# Shaping a nanobody against an AMIN domain-containing protein

One valine lies at the hub of this binding site, with side chains from the binder's CDR1, CDR2 and framework converging on it. The target is an AMIN domain-containing protein from Nocardioides, and the binder is a nanobody. Every structure here is a model, and every binding outcome is predicted from such models rather than measured.

Target sequence: MTMLQAATEDRIAIHTVKNPAAGQLVEIGAGNRLDVKFTHGLTSSWEVVTRPVNLVPLAVGRASFSFLAFRTDVPVQELVLRRSSGETRTLRVVTQP

Starting nanobody: DVQLVESGGGSVQAGGSLRLSCAASGRTSSIVVLAWFRQAPGKEREFVVAITLSSGTASYADSVKGRFTISVDNAKDTVYLQMNSLKPEDTAVYYCAAFRYSSGDDDGRLYWGLGTQVTVSS

Predicted complex (target, then binder):
């Protein structure tokens, strides 16, 4: 294996999931940004209930969330969000190498 | 432009400890996440730990949880990795990484250091 000089800067692709369905499968490349947005219910707020360790939070809003996705040996990561009304959404995240 | 310089690597016997440092310089005010990765010979670079600077929230890979601790200085431009109870499988080049928003743009940028070698002998 030839040792290449590591890049000092990588541009990050953004994958946006708007109004995810319950149990929605989300595929994202490792090193890329995952944005989750909820646009219905103007007065509703959402919170993160379960966060996989490889999804590092970049921003947390009332109804929008950004994560940096890192490589993991866990095949499927469950991201669980809960609306102020009590409704939950589970996203099944697969972080590809 | 962000520059990252790791230090503190070396050789240690299994069960020992090391503390890595990473100094960030340049346009550091927009750094959002500081992180450590590692790469063992013949393997892909793997995530070790990250800290979100605004909240102080740390996210650890399962393989290091309870043994490694990330921290930052008050200026949030130097990140540390305290590595305890080291195992031979922790042997790797450890890389510091920084994520920041680029000026005038929503896109993120991920910056890498050149790495520091950690060797754990059985």
């Amino acid at each position: 294996m030839t040792m290449l000089q590591a890049a000092t800067e990588d541009r990050i692709a953004i994958h946006t999931v708007k109004n995810p369905a319950a149990g929605q499968l989300v595929e994202i490349g490792a090193g890329n940004r995952l944005d989750v947005k909820f646009t219905h219910g103007l007065t509703s707020s959402w919170e993160v209930v379960t966060r996989p360790v490889n999804l590092v939070p970049l921003a947390v809003g009332r109804a929008s969330f950004s994560f940096l996705a890192f490589r993991t040996d866990v095949p499927v990561q469950e991201l669980v969000l809960r609306r102020s009304s009590g409704e939950t959404r589970t996203l099944r995240v697969v972080t590809q190498p | 432009d962000v520059q990252l310089v790791e230090s503190g690597g070396g050789s240690v016997q299994a069960g020992g400890s090391l503390r890595l440092s990473c100094a960030a310089s340049g346009r550091t005010s927009s750094i959002v996440v500081l992180a450590w990765f590692r790469q063992a010979p013949g393997k892909e670079r793997e995530f070790v730990v990250a800290i979100t600077l605004s909240s102080g929230t740390a996210s650890y890979a399962d393989s290091v949880k309870g043994r490694f601790t990330i921290s930052v200085d008050n200026a949030k431009d130097t990140v540390y990795l305290q590595m305890n109870s080291l195992k031979p499988e922790d042997t790797a080049v450890y890389y510091c990484a920084a994520f920041r928003y680029s000026s005038g743009d929503d896109d993120g940028r991920l910056y890498w250091g050149l790495g520091t070698q950690v060797t754990v002998s059985s």

Numbering is sequential along each chain and follows no antibody scheme. The valine is target V56, on a strand that continues through P57 and L58. Nearby, the binder's framework meets target F70 and R71, while CDR3 runs along target residues 9 to 12.

Every swap is in the binder. Each variant is compared with the parent sequence, the best design up to that point.

## The CDR loops across the site

V32W + D107Q alters a CDR1 valine resting against target L58 and a CDR3 aspartate that forms a salt bridge with target R11. The variant is predicted to bind worse, and its placement on the target is uncertain. Either tryptophan's bulk or the lost charge could be responsible.

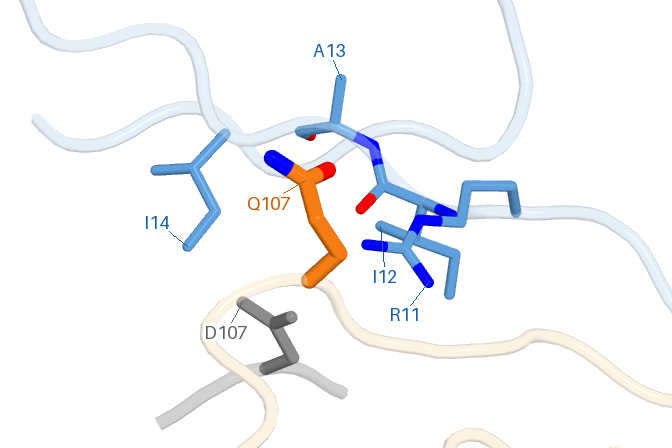
D107Q near target R11, I12 and I14, with the old side chain gray, the new one orange and target residues blue. Dashes in these pictures mark polar contacts in a single prediction; only those that persist from model to model count as bonds in the text.

S102L replaces a CDR3 serine that has no lasting contact with the target. Computed binding goes up, and the swap enters the parent sequence. The leucine makes no lasting contact either, so the interface offers no direct explanation.

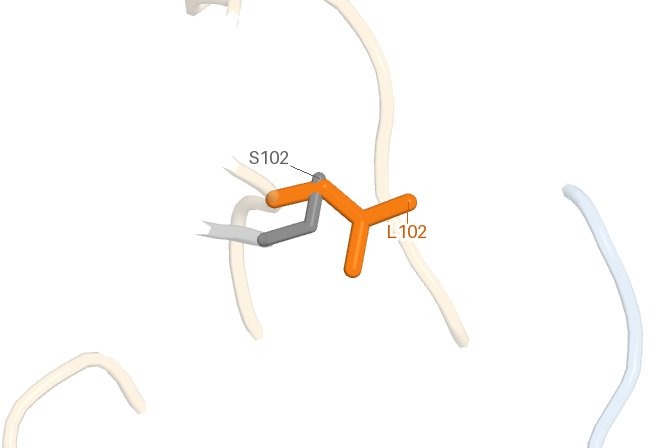
S102L, with no target residue close enough to be drawn.

T57S removes a methyl group from a CDR2 threonine lying against target P57. It is predicted to be strongly deleterious, leaving no reliable model of the complex. A branched side chain may be needed to cover the proline ring.

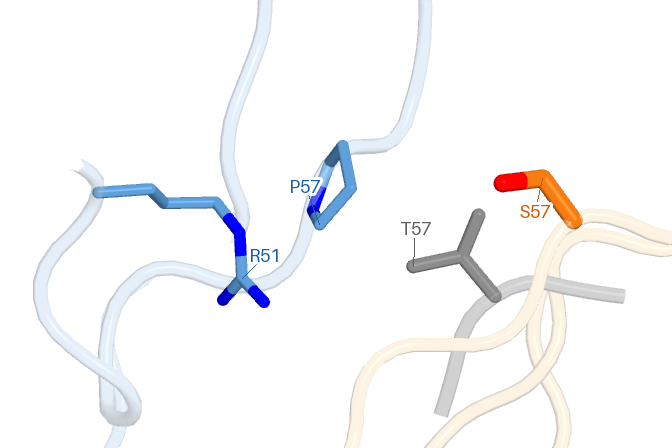
T57S beside target R51 and P57.

L110N changes a CDR3 leucine that packs against target I12 and shares a backbone hydrogen bond with target D10. The swap is expected to reduce affinity greatly, and the binding mode becomes unclear. A polar amide is probably a poor neighbour for isoleucine.

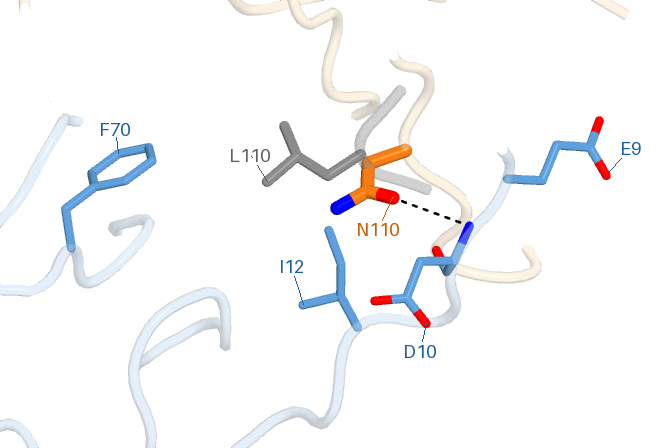
L110N among target E9, D10, I12 and F70.

V32L + V33Y enlarges two CDR1 valines, the first touching target L58 and the second target V56 and L68. Computed binding falls steeply, with no dependable placement. Crowding of this hydrophobic patch is plausible, though neither swap is tested alone.

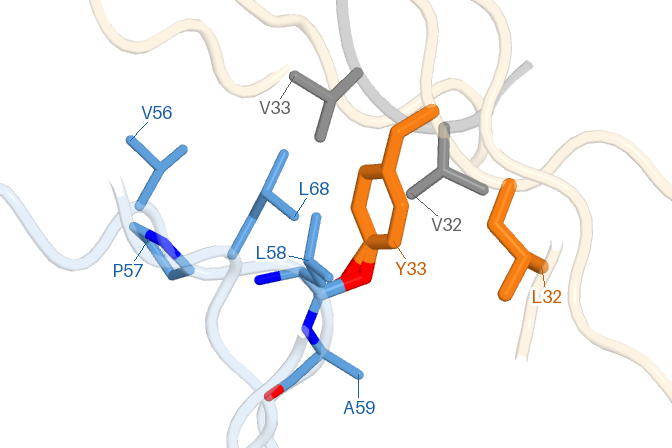
V32L + V33Y facing target V56, P57, L58 and L68.

## Around the target's arginines

L53R + A58P + D107E spans two loops. In CDR2, L53 has no persistent contact and A58 grazes target R51; in CDR3, D107 pairs with target R11. The variant is predicted to bind far worse and finds no convincing orientation. Glutamate retains the charge, so its extra length, the backbone restriction of proline or the added arginine may be at fault.

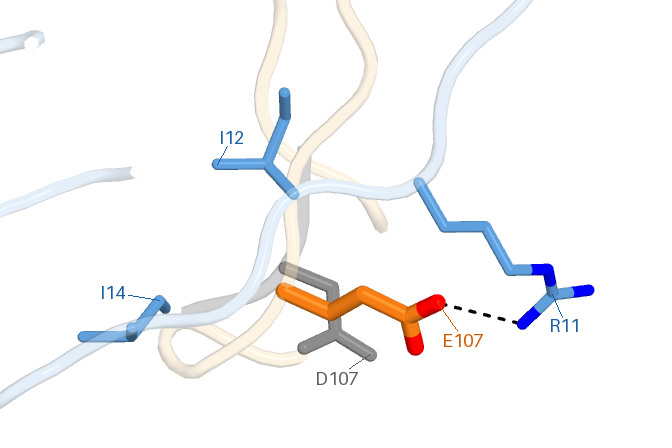
D107E near target R11, I12 and I14.

D106E + G108Y + R109P rewrites part of CDR3. The backbones of D106 and G108 hydrogen-bond to target R33 and I12 respectively, while R109 lies against target E9 and R11 and forms a salt bridge with E9. Predicted affinity drops sharply, and the complex cannot be modelled with confidence. Losing glycine's flexibility and adding proline could both distort the backbone pairing.

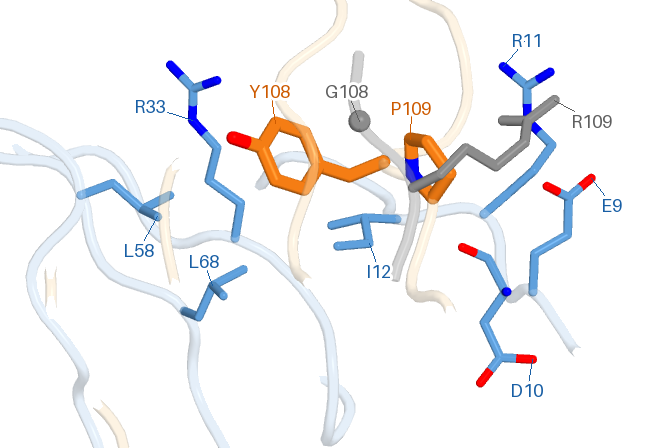
G108Y + R109P laid onto the earlier design's pose, near target E9, D10, R11, I12 and R33.

A58D + S59N changes the CDR2 alanine that brushes target R51 and the serine hydrogen-bonded to it. The pair is predicted to be highly deleterious, with no trustworthy structure. An acid near an arginine looks attractive, but these swaps may disrupt the existing hydrogen-bond geometry.

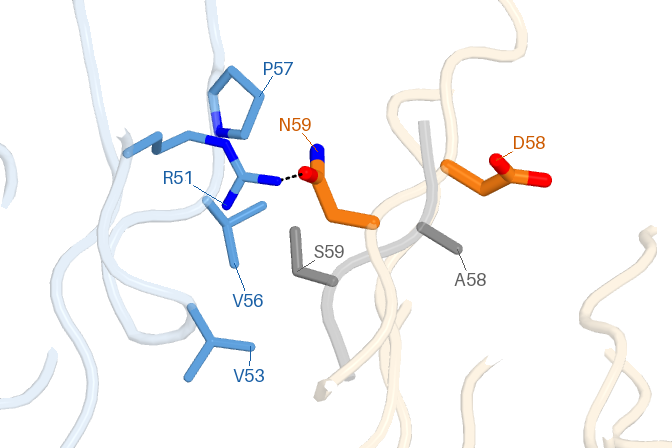
A58D + S59N near target R51, V53, V56 and P57.

T57I + A58L puts larger hydrophobic residues in place of the threonine on target P57 and the alanine at the edge of target R51. This is expected to enhance affinity, and both swaps are carried forward. Binder I57 still covers the proline, and binder L58 now hydrogen-bonds to R51 through its backbone. The leucine may help by repositioning the main chain.

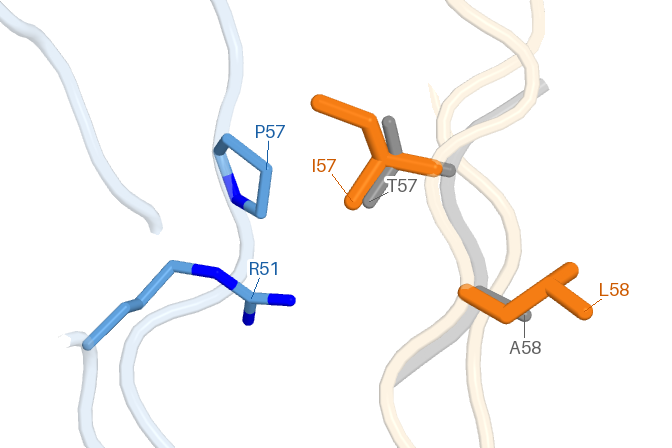
T57I + A58L beside target R51 and P57.

## The hydrophobic centre and its rim

T52Y + I57L + F99Y changes CDR2's T52, hydrogen-bonded to the backbone of target P57, and I57, which rests on that proline. It also adds a hydroxyl to CDR3's F99, nestled among target I12, L58 and L68. The variant is predicted to bind much worse, and its position is unresolved. A lost hydrogen bond, altered branching or a polar group in hydrophobic surroundings could each contribute.

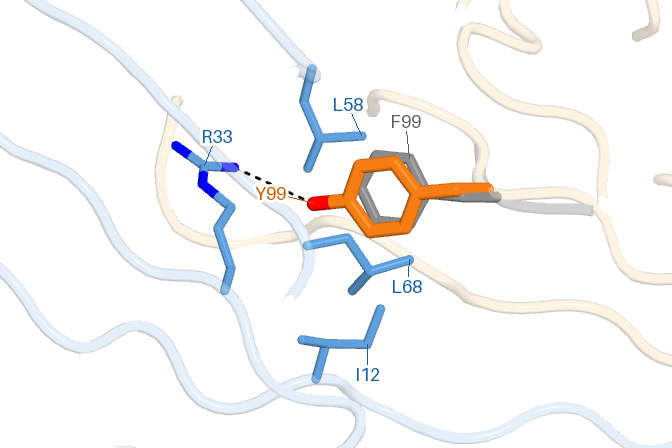
F99Y among target I12, R33, L58 and L68.

R109V removes the CDR3 arginine that pairs with target E9 but also lies against the like-charged target R11. The swap is predicted to be neutral, so the parent sequence keeps arginine. Valine packs on E9, and binder L102 now reaches R11. The salt bridge appears dispensable, perhaps because repulsion disappears along with it.

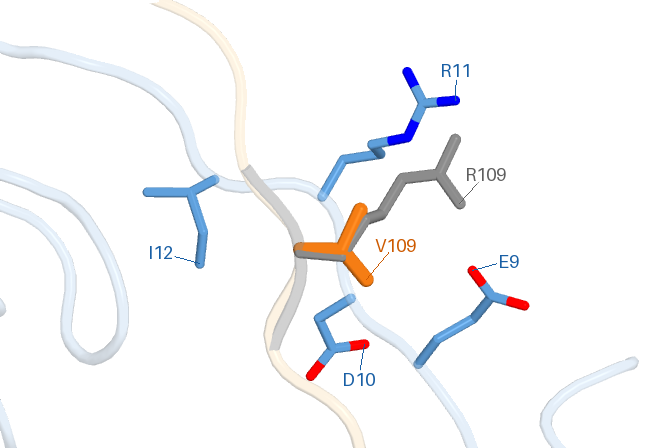
R109V beside target E9, D10, R11 and I12.

A50V + Y101F enlarges the CDR2 alanine sitting on target V56 and removes the hydroxyl from a CDR3 tyrosine that skims target R33 and L58. Computed binding goes down sharply, with no credible docked arrangement. Valine may be too wide here, although the two effects cannot be separated.

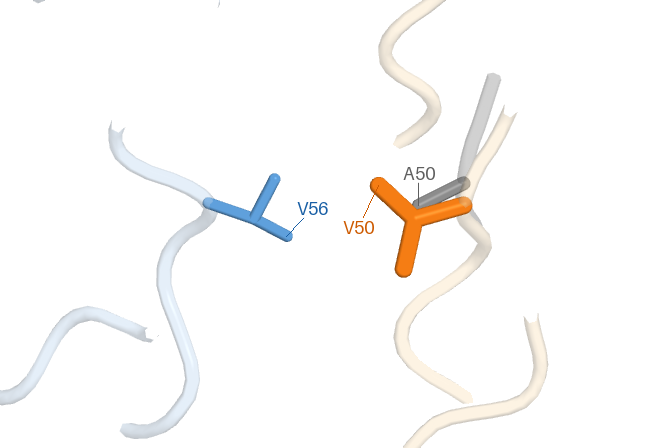
A50V facing target V56.

A50Y, on its own, places a ring where the alanine meets target V56. It is expected to reduce affinity severely. The tyrosine packs on target V56 and P57 and hydrogen-bonds to R51 and the V53 backbone. However, binder V33 loses target L68, binder F47 loses V56, and binder T52 loses its bond to P57. The ring seems to make its contacts by prising its neighbours away.

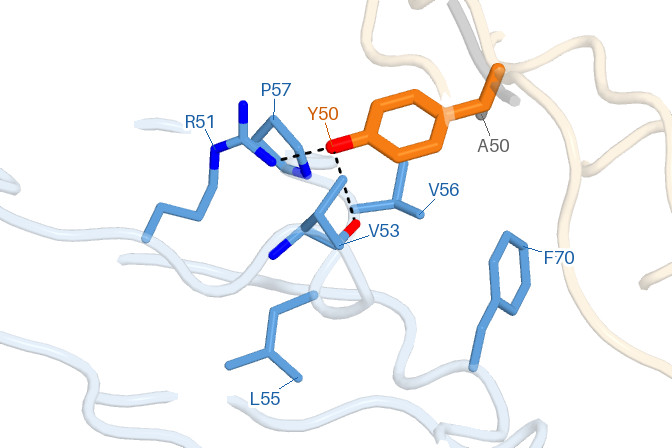
A50Y among target R51, V53, V56, P57 and F70.

I31L + S54R + I57S changes a CDR1 isoleucine with no regular contact, a CDR2 serine just reaching target L58, and the isoleucine on target P57. The variant is predicted to bind worse. Binder L31 and R54 make no steady contact, while S57 trades proline packing for a hydrogen bond to target R51. As with T57S, the missing branch is a likely cost.

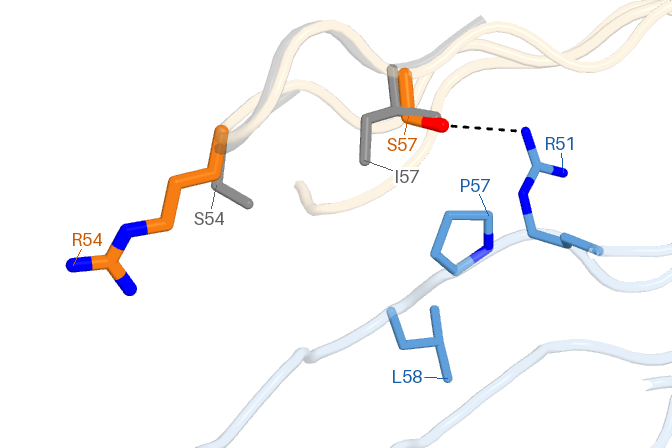
S54R + I57S near target R51, P57 and L58.

A50S + Y101F + D106K alters the alanine on target V56 and two CDR3 residues with only glancing contacts: Y101 at target R33 and L58, and D106 at target I14 and R33. The combination is predicted to be deleterious. Serine still packs on V56 and phenylalanine still brushes R33, but the lysine approaches target K37, suggesting repulsion. Y101F is shared with the more damaging A50V variant, which points to valine as the larger problem there.

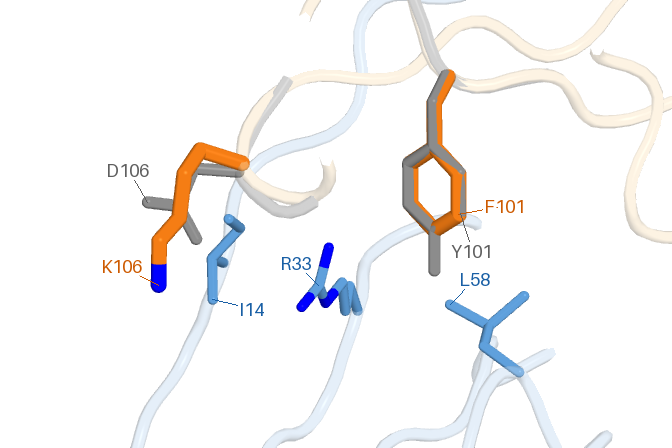
Y101F + D106K near target I14, R33 and L58.

## Side chains and backbone at the edges

R109G strips away the side chain that pairs with target E9 and lies along target R11. Computed binding goes down a long way. Glycine only grazes target D10 and I12, and binder W112 no longer packs on target T8. Since valine is tolerated, this position probably needs some packing or backbone restraint more than it needs charge.

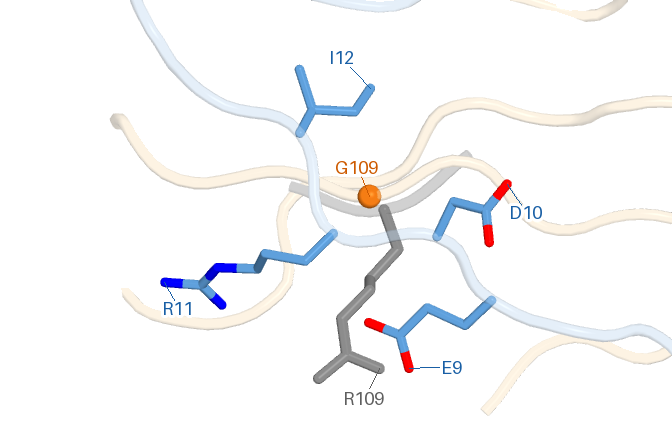
R109G beside target E9, D10, R11 and I12.

I57T restores the original threonine against target P57 while retaining binder L58. Predicted binding is essentially unchanged, and the parent sequence keeps isoleucine. Threonine also packs on the proline, so either beta-branched residue seems to serve. This suggests that A58L supplies most of the benefit of T57I + A58L.

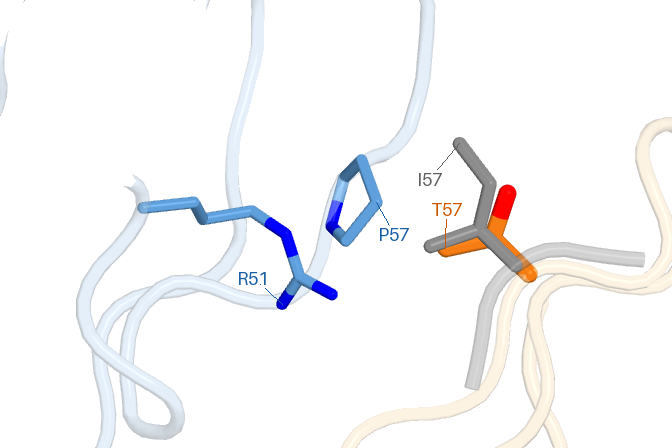
I57T beside target R51 and P57.

V32I + R100K + D105P changes the CDR1 valine, now only brushing target L58, and two CDR3 residues: R100, without a stable contact, and D105, whose backbone hydrogen-bonds to target R33. The variant is predicted to bind better and becomes the parent sequence. The new residues keep the same pattern of contacts. Elsewhere, binder Y101 gains a hydrogen bond to R33 and binder D106 packs on target I14, although binder V33 loses target L68. Proline may stiffen CDR3 in a useful shape, but no swap can be credited individually.

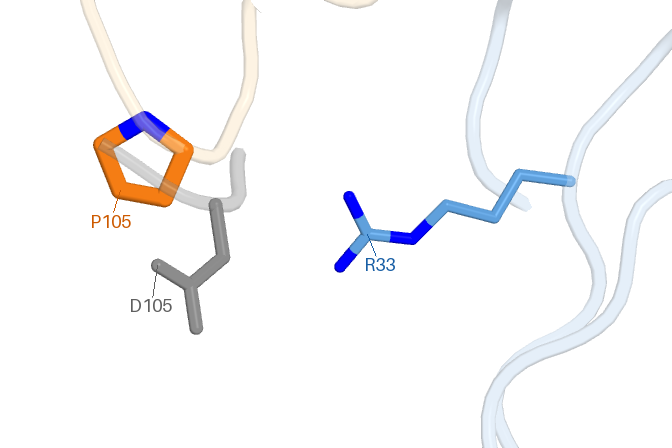
D105P beside target R33.

## What this target wants from a binder

The best design carries V32I + T57I + A58L + R100K + S102L + D105P. It is predicted to bind far better than the starting nanobody, with a confidently modelled interface.

Final nanobody: DVQLVESGGGSVQAGGSLRLSCAASGRTSSIIVLAWFRQAPGKEREFVVAITLSSGILSYADSVKGRFTISVDNAKDTVYLQMNSLKPEDTAVYYCAAFKYLSGPDDGRLYWGLGTQVTVSS

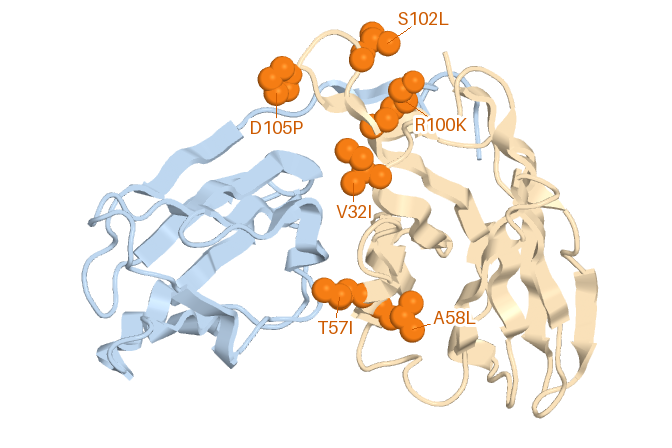
The final complex, with the target pale blue, the binder pale orange and side chains that differ from the start as orange spheres.

The predictions favor a close hydrophobic fit at the centre. Binder V33, F47 and a small residue at 50, preferably alanine, surround target V56, while binder F99 meets target I12, L58 and L68. Binder F37 and E44, never varied, engage target F70 and R71.

In CDR2, they favor isoleucine or threonine at 57 against target P57, leucine at 58, and retention of the hydrogen-bonding T52 and S59.

In CDR3, they favor preserving the backbone bonds from binder G108, L110 and framework W112 to target I12, D10 and T8. Position 109 accepts arginine or valine, and leucine is preferred at 102 and 110. Binder Y101 and the backbone of P105 hold target R33.

The swaps to avoid are bulk at 50, serine at 57, glycine at 109 and asparagine at 110. Aromatics at 32 or 33, lysine at 106 and replacements for D107 are also suspect, though they appear only in combinations. Throughout, a new contact is worth little if it displaces those already holding the interface together.